# A nanobody against a diguanylate cyclase

The target is a diguanylate cyclase from Acidobacteriota, possibly a single domain of it. Enzymes of this family make the bacterial messenger cyclic di-GMP.

Target sequence: MSGETGIRDLLTGLFTRDYFDEVIGRELERSRRHGISLSVLSVVIVNLEELEAGQEGRGVEVIVETAKALQRNLREADTVFRWDEDEFLALLFGTDAPSCRRKVEQLATLFRLWREGNGPVPAPVKVRLGAATHEKDIVFAAVLQAARAAARQQTRV

The binder is a 126-residue nanobody, numbered sequentially along the chain rather than by an antibody scheme.

Starting sequence: EVQLVESGGGLVQAGDSLRLSCTASGRTSDNFAMAWFRQAPGKEREFVSVIILTTLRTDYADSVRGRFSISADSAKNTVYLQMNSLKPEDTAVYYCAVALRVIWSGVGRTDFYDHWGQGTQVTVSS

In silico complex, binder last:
């Protein structure tokens, strides 16, 4: 186990945002060197505050269960980060735009069950997804912003 | 090697705003974090603000939080520091710096940065 502060999120065991900042440059360099696609997936629990308010400890349960679901439904080559209190980010190495779209649809089907109250916690959990694929000559920051914005943009809650 | 040129400094009155610019040239594809530091007469260089170029994550020294804003324009290889509600205590030479690696806990330290600009003077009169 590394002695560096900020590598792993204590609640979920996922990598931290601090660690993402440390490694992303190297991952982008590998993608360019090998001509391998890289996709970004943003995952947001949009009703986390409501869940916390409705029952003490429910927010923690939802965060932990969401992290588990992402790890189970993504490949070992895919890396998941705890991005913010209500947000996760996944780097999908070797995943082009069509493959990324299929993965998003699979996850959306899973999280629809959670929205209906049929997930691992006895409450409706609203998870939203956004994704973008990094293409040649595009600044990565724009790709990251697009994925995160897509996860948060909705018509009505 | 990266070259950094700051601009936008000047003499202003307390309460005024200024925008500093830092333009990077040379090999900018490896630049991962850019920061502003400042040095007042007789003091050591101190952290002001940082932006992570790959993620646009930002941070600020407590003394400027809420008054200063850092941003980036990657098309122009330029980072900006918008300084609002300036105080005489903000008087300093402002330096731009770049780090080729990011360790978030280290972004406030001067020895974390690999290249530095020559500085631009900001003077805030009372």
């Amino acid at each position: 186990m590394s002695g560096e502060t900020g590598i792993r999120d204590l609640l979920t065991g996922l990598f931290t945002r601090d660690y993402f900042d440390e490694v992303i440059g190297r991952e982008l360099e590998r993608s360019r060197r090998h001509g391998i696609s890289l996709s970004v997936l943003s995952v947001v629990i949009v009703n986390l505050e409501e869940l916390e308010a409705g029952q003490e400890g429910r927010g923690v349960e939802v965060i932990v269960e969401t992290a588990k679901a992402l790890q189970r439904n993504l490949r070992e080559a895919d890396t998941v980060f705890r991005w913010d209190e209500d947000e996760f980010l996944a780097l999908l190495f070797g995943t082009d735009a069509p493959s990324c779209r299929r993965k998003v649809e699979q996850l959306a089907t899973l999280f629809r069950l959670w929205r209906e109250g049929n997930g691992p916690v006895p409450a409706p959990v609203k998870v939203r997804l956004g994704a973008a694929t990094h293409e040649k000559d595009i600044v990565f920051a724009a790709v990251l912003q697009a994925a995160r914005a897509a996860a948060r943009q909705q018509t009505r809650v | 090697e990266v070259q950094l040129v700051e601009s936008g400094g000047g003499l202003v009155q307390a309460g005024d705003s200024l925008r500093l610019s830092c333009t990077a040239s040379g090999r900018t594809s490896d630049n991962f974090a850019m920061a502003w530091f400042r040095q007042a007469p007789g003091k050591e260089r101190e952290f002001v603000s940082v932006i992570i170029l790959t993620t646009l994550r930002t941070d600020y020294a407590d003394s400027v939080r809420g008054r200063f804003s850092i941003s980036a324009d990657s098309a122009k290889n330029t980072v900006y520091l918008q300084m609002n509600s300036l105080k005489p205590e903000d008087t300093a030479v402002y330096y731009c710096a770049v780090a080729l690696r990011v360790i978030w806990s280290g972004v406030g330290r001067t020895d974390f940065y690999d290249h530095w600009g020559q500085g631009t003077q900001v003077t805030v009169s009372s």

The site is mostly helical. One stretch of the target, from R17 to E29, mixes acidic residues (D18, D21, E22) with hydrophobic ones (F20, I24, L28), and a second helix supplies F140, A141 and L144. The starting binder meets it chiefly through CDR2, with help from CDR1, CDR3 and the framework.

All structures and binding effects here are computed, and none has been measured. Each design is built on, and compared with, the best so far, which I call the incumbent.

## CDR2 and CDR3 along the acidic face

Adding T55→S/V102→L to the binder should make binding weaker. In CDR2, T55 hydrogen-bonds to the target's D21 and lies against F20 and L144, while V102 in CDR3 also rests on D21. Serine removes a methyl and leucine adds bulk, but the variant has no reliable pose to show which matters. The starting design remains the incumbent.

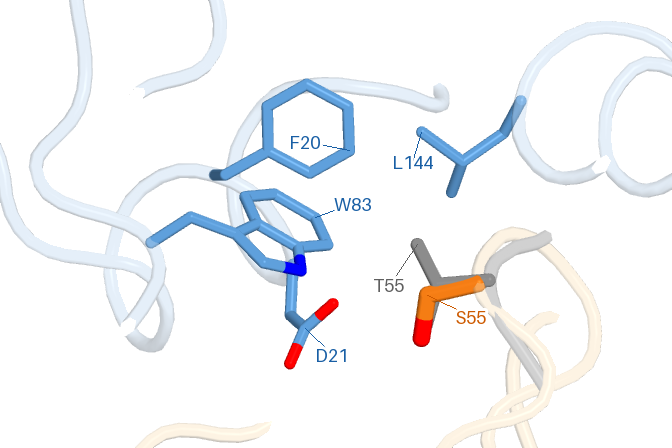
T55→S overlaid on the earlier pose near target F20, D21 and L144, with the old side chain gray, the new one orange and target residues blue. Dashes in these pictures mark polar contacts in a single prediction; only those that persist from model to model count as bonds in the text.

If T55→S is made alone, the binder is predicted to bind better. Serine gives up the packing on the target's F20 and L144 but keeps the hydrogen bond to D21, so the hydroxyl seems to be the useful part. This also implicates L102 in the previous loss. S55 is carried forward.

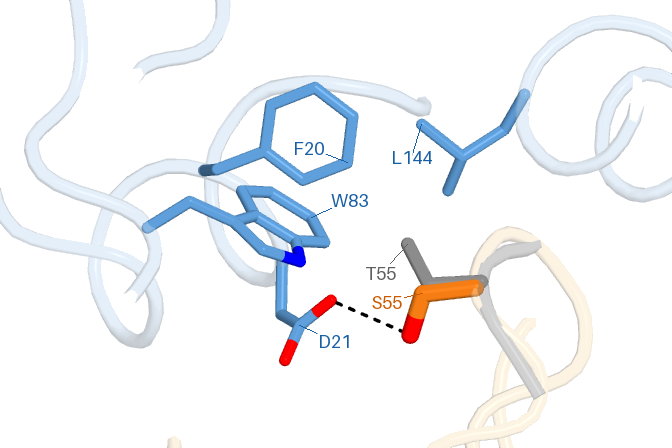
T55→S beside target F20, D21, W83 and L144.

According to the prediction, I103→H makes the binder far worse at holding the target. This CDR3 isoleucine only grazes the target's E22, yet with histidine the complex cannot be placed with confidence. So faint a contact does not explain the loss, and I103 stays.

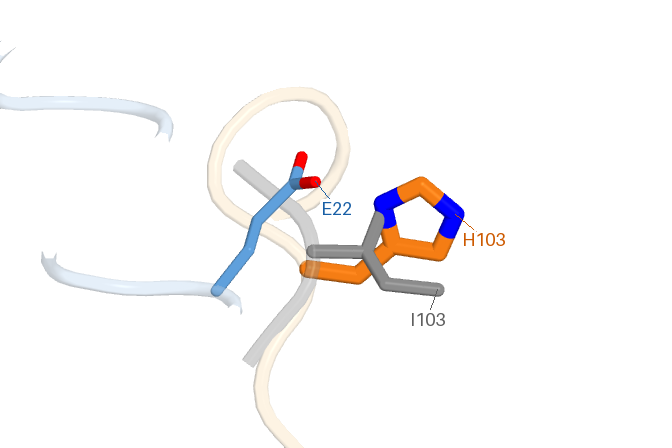
I103→H beside target E22.

## CDR1, CDR2 and the hydrophobic patch

In the model, S29→P/D30→S/T54→V appears to boost binding. In CDR1, D30 had placed a negative charge near the target's E29. Serine replaces that likely repulsion with a hydrogen bond and packs against G25 and L28. In CDR2, swapping threonine's hydroxyl for a methyl suits the hydrophobic surroundings, and V54 reaches the target's F20 and F140 as well as I24. P29 merely brushes target E29, where serine had no steady contact.

The pose also shifts. The binder's N31 now hydrogen-bonds to the backbone of D21 and leans on I24, and S55 meets W83. Binder F32, L56 and S74 leave target G25, A141 and V139, respectively. The credit cannot be divided among the mutations, and all three enter the incumbent.

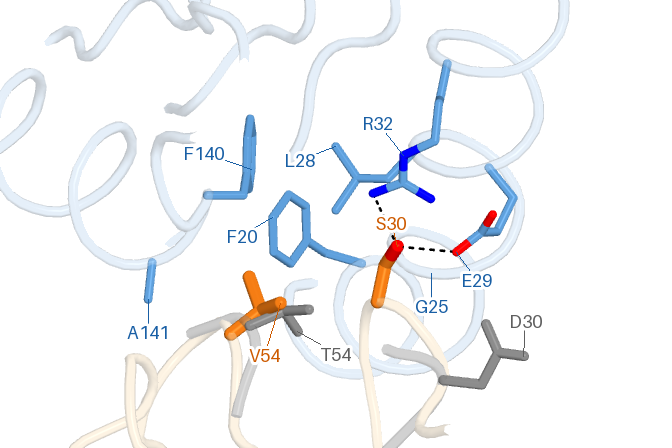
T54→V and D30→S among target F20, G25, L28, E29 and F140.

## The contacts around target D18 and D21

Adding S55→V/V102→A should make binding much weaker. Valine cannot supply the hydroxyl that S55 offers the target's D21, and alanine shortens the side chain that V102 lays against the same residue. Either could be costly, and no dependable pose emerges. Both are dropped.

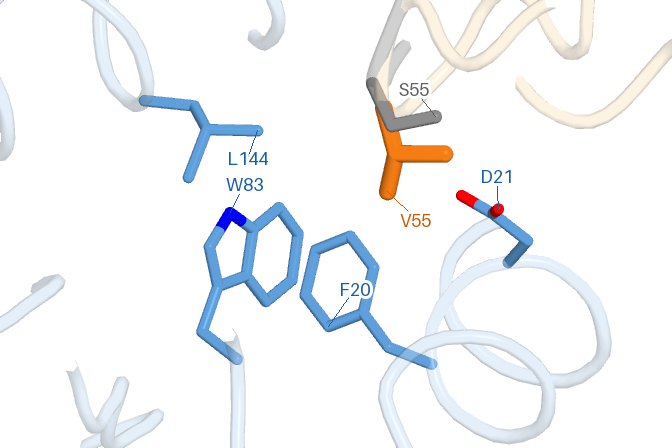
S55→V overlaid on the earlier pose near target F20, D21 and W83.

With S55→N/R57→S, the binder is expected to bind far worse. Asparagine can still hydrogen-bond, but needs more room than serine beside the target's D21 and W83. Serine at 57 removes the CDR2 arginine's salt bridges to D18 and D21. The binding mode becomes uncertain, and the incumbent stands.

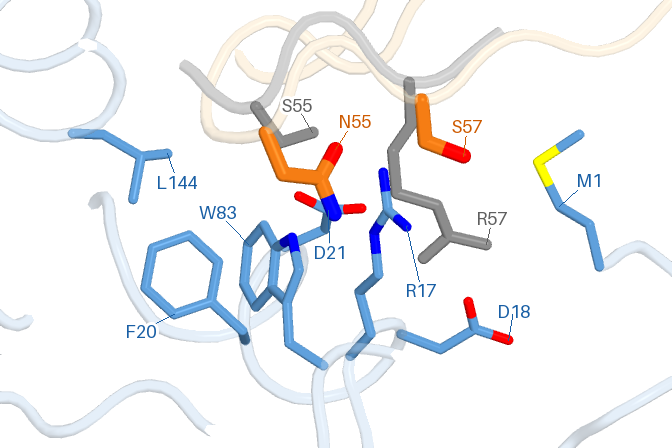
S55→N and R57→S overlaid on the earlier pose near target R17, D18, D21 and W83.

The prediction has V102→H/W104→R making the binder far worse at holding the target. In CDR3, V102 and W104 lie against the target's D21 and D18. Histidine and arginine might seem natural partners for aspartates, but they yield no convincing complex. Shape may matter more than charge here, though the two mutations cannot be separated. Neither is kept.

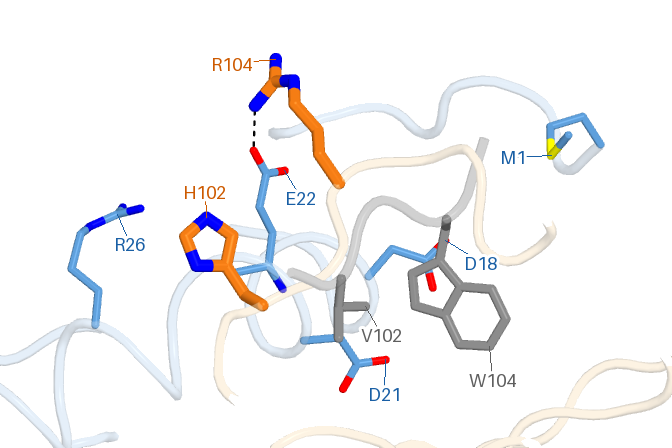
V102→H and W104→R near target D18, D21 and E22.

In the model, R57→S alone appears to compromise binding severely. R57 packs against the target's R17 despite their like charges, but pairing with D18 and D21 evidently outweighs that. Serine has neither the reach nor the charge, and the pose is no longer defined. This mutation could by itself account for the loss with S55→N/R57→S, so the effect of N55 remains unknown. R57 stays.

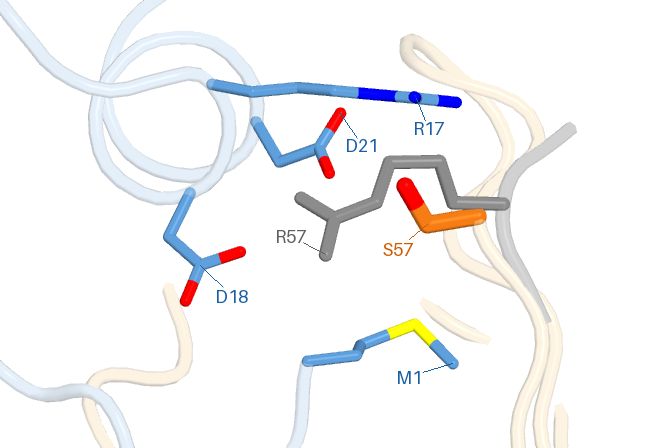
R57→S overlaid on the earlier pose near target R17, D18 and D21.

## The rim of the interface

Adding L56→F should make binding much weaker. Since the pose shifted, this CDR2 leucine has rested on the target's Q145. A rigid aromatic ring may be harder to seat there, although without a trustworthy pose that is only an inference. Leucine is retained.

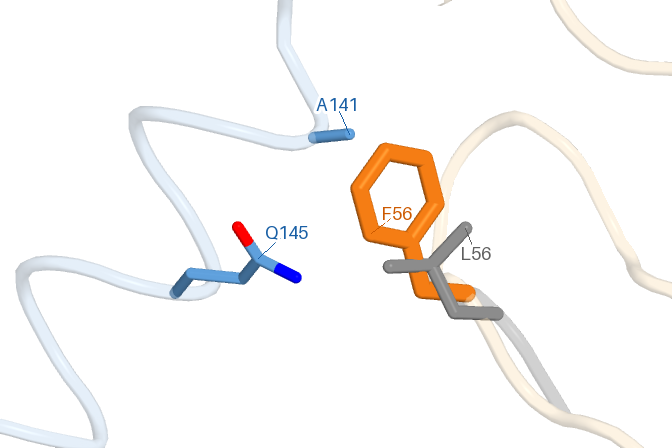
L56→F beside target A141 and Q145.

If I103→S/G108→R is made, the binder is predicted to bind better. Neither CDR3 position has a steady target contact beforehand. Afterwards S103 just skims the target's E22, and R108 still has no steady partner. The contacts do not explain the gain, which might come from loop conformation or from added positive charge near an acidic surface. Both mutations join the incumbent.

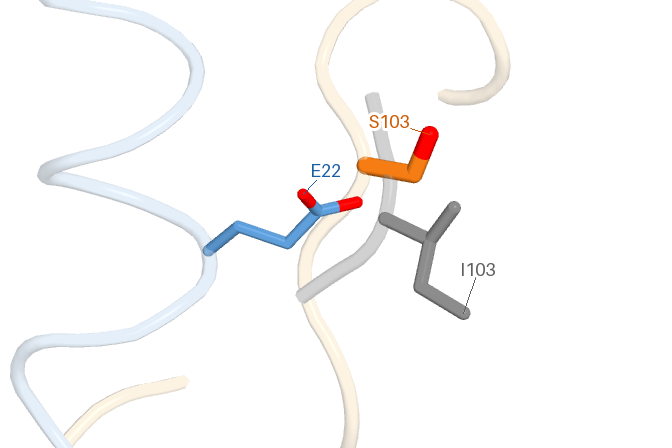
I103→S beside target E22.

## CDR1 and CDR2 across the site

According to the prediction, N31→Q/I52→H makes the binder far worse at holding the target. Glutamine lengthens the CDR1 side chain whose residue hydrogen-bonds to the backbone of target D21 and packs on I24. Histidine puts a polar ring where I52, in CDR2, rests on D21. Either could upset a close fit, and the model settles on no clear pose. The incumbent is unchanged.

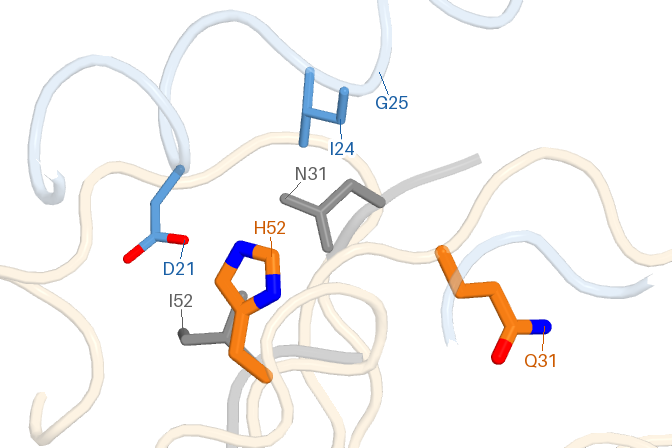
I52→H and N31→Q near target D21, I24 and G25.

Computationally, S30→A/S55→V appears to compromise binding badly. S30 packs on the target's G25 and L28, and its hydrogen bond to E29 here involves backbone, so it need not depend on the hydroxyl. V55, however, certainly lacks a hydroxyl for D21. That makes it the likelier culprit, though it is never tried alone and this pose is unresolved. Both serines stay.

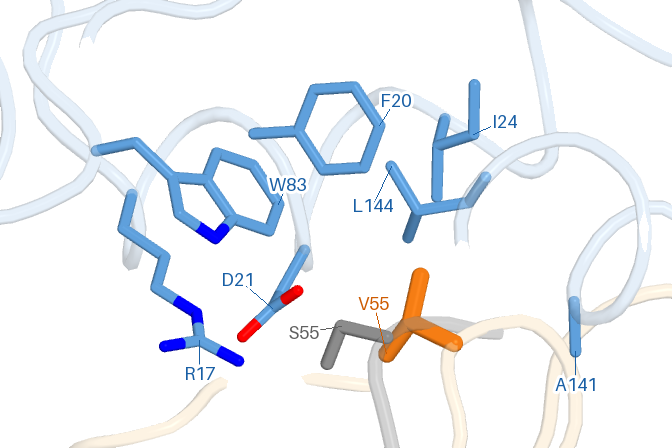
S55→V among target F20, D21, I24 and W83.

Adding L53→Y/L56→F should make binding weaker. This variant does have a pose. In CDR2, Y53 grazes the target's A141 just as leucine did, and F56 packs on A141 as well as Q145, but S30 loses its backbone hydrogen bond to E29. The ring can evidently fit, perhaps at the expense of contacts elsewhere. Both leucines stay.

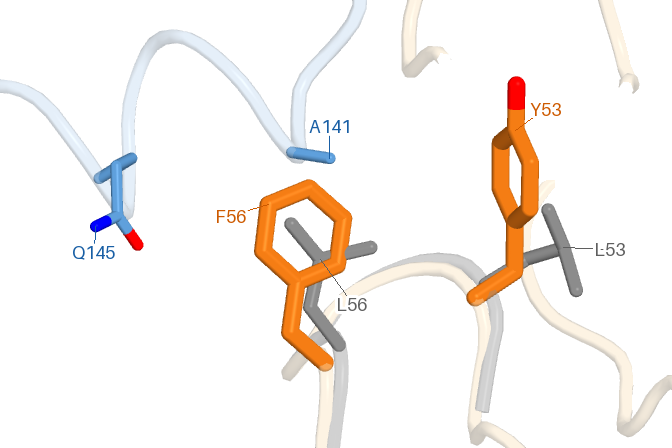
L56→F and L53→Y near target A141 and Q145.

## Packing on the central helix

With I52→V/G106→L, the binder is expected to bind better. V52, one carbon smaller, still rests on the target's D21, and L106 in CDR3 has no more of a steady contact than glycine had. The differences lie elsewhere: the binder's V102 gains packing on E22, and W104 now both packs on D21 and hydrogen-bonds to it.

In exchange, R57 loses its salt bridge to D21 while keeping D18, L56 leaves Q145, and S30 loses its backbone hydrogen bond to E29, though it remains hydrogen-bonded to that residue. CDR3 seems to settle more snugly, through either mutation or both, and the pair is carried forward.

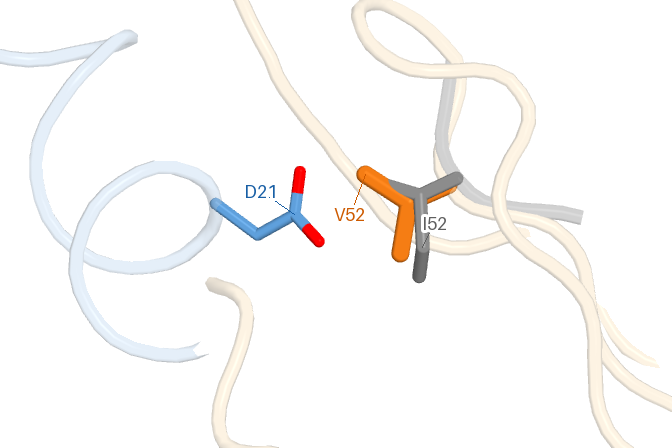
I52→V beside target D21.

The prediction has N31→L/V102→I making the binder far worse at holding the target. Leucine lacks the amide with which N31 can bond to the backbone of target D21, and isoleucine enlarges a side chain already lying against D21 and E22. No credible pose remains to apportion the loss, and both are dropped.

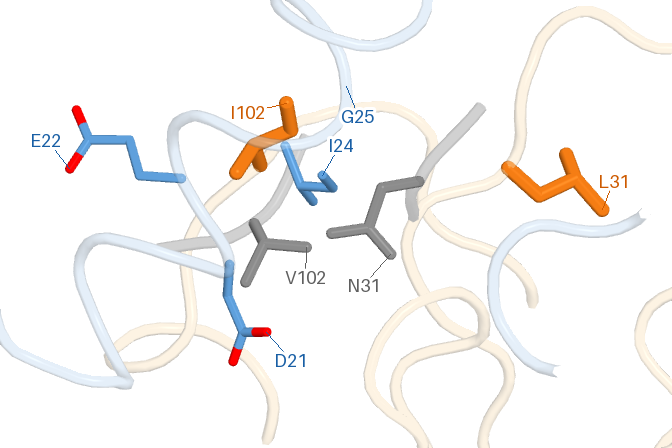
V102→I and N31→L near target D21, E22, I24 and G25.

In the model, P29→L/V102→I appears to compromise binding severely. P29 hardly contacts the target's E29, but its ring may hold CDR1 in shape. Again the pose is uncertain. With I102 common to this design and the previous one, a tight fit against target D21 and E22 is a reasonable suspicion, though unproven. The incumbent stands.

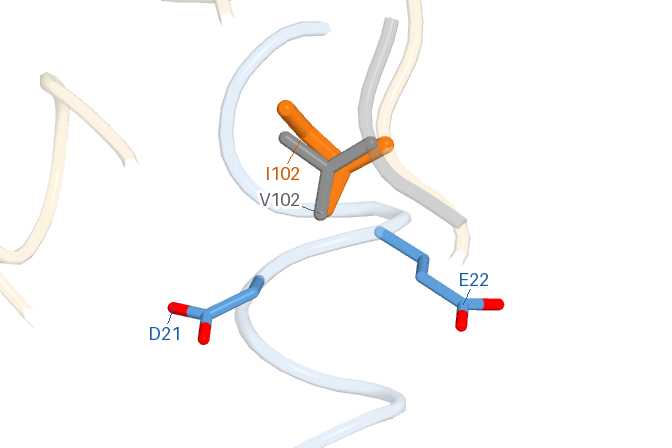
V102→I beside target D21 and E22.

## CDR1 at target L28 and E29

Adding S30→L/S103→E should leave binding about the same. L30 still packs on the target's L28 and trades the hydrogen bond to E29 for packing against it. E103, like serine, only brushes E22, which may be why the like charge is tolerated. Opposing effects could also cancel. The incumbent keeps both serines.

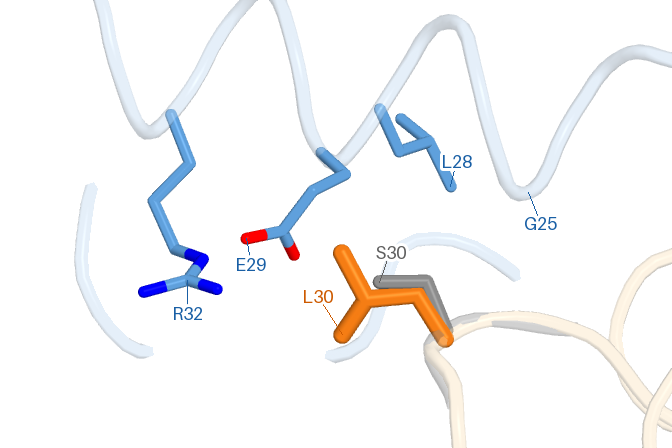
S30→L near target G25, L28 and E29.

If S30→N/R57→Y is made, the binder is predicted to bind far worse. Asparagine could in principle still hydrogen-bond to the target's E29, but tyrosine cannot form R57's salt bridge with D18. No firm pose is found. Given the result with R57→S, losing the arginine is the likelier cause, and neither mutation is kept.

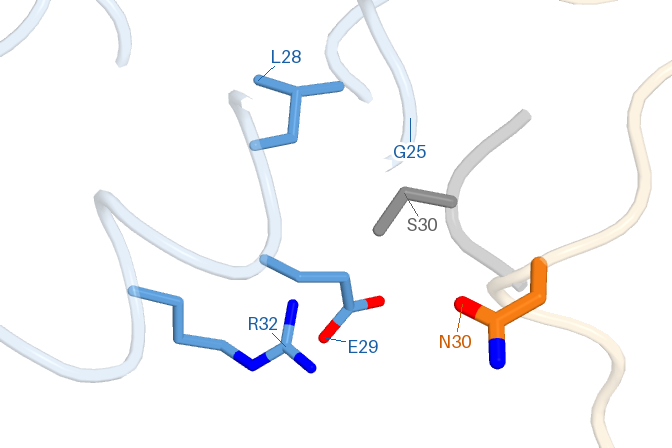
S30→N overlaid on the earlier pose near target G25, L28 and E29.

## The complex as a whole

The best design carries S29→P/D30→S/I52→V/T54→V/T55→S/I103→S/G106→L/G108→R. It is predicted to bind far better than the starting nanobody, and its interface is modelled with confidence.

Final sequence: EVQLVESGGGLVQAGDSLRLSCTASGRTPSNFAMAWFRQAPGKEREFVSVIVLVSLRTDYADSVRGRFSISADSAKNTVYLQMNSLKPEDTAVYYCAVALRVSWSLVRRTDFYDHWGQGTQVTVSS

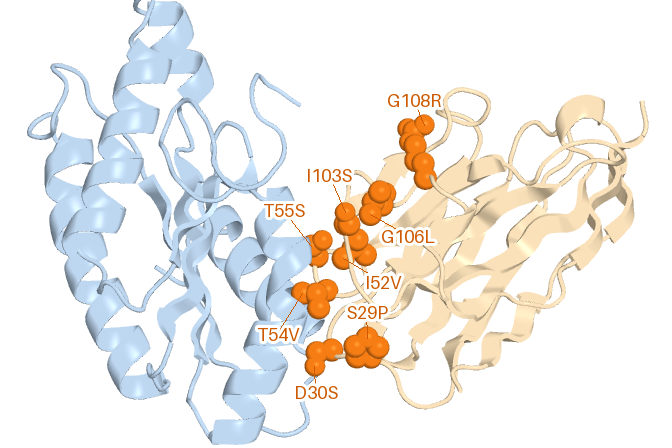
The final complex, with the target pale blue, the binder pale orange and side chains that differ from the start as orange spheres.

## What the target wants

The predictions favor a binder organized around the target's D21. Binder N31 hydrogen-bonds to its backbone, a small hydroxyl at 55 and the tryptophan at 104 bond to it too, and compact valines at 52 and 102 pack against it. An arginine at 57 pairs with target D18, and its importance is among the clearest results because it was replaced alone.

Alongside, the favored design sets a small hydrophobic residue at 54 against target F20, I24 and F140. It has an uncharged residue at 30 beside L28 and E29, where serine or leucine appears acceptable. The preference for S103, L106 and R108 comes from paired mutations and has no clear basis in direct contacts.

The predictions argue against losing R57, or introducing phenylalanine at 56 or histidine at 103. Less directly, since the evidence comes from combined mutations, they discourage an acid at 30, losing the hydroxyl at 55, and replacing N31, V102 or W104.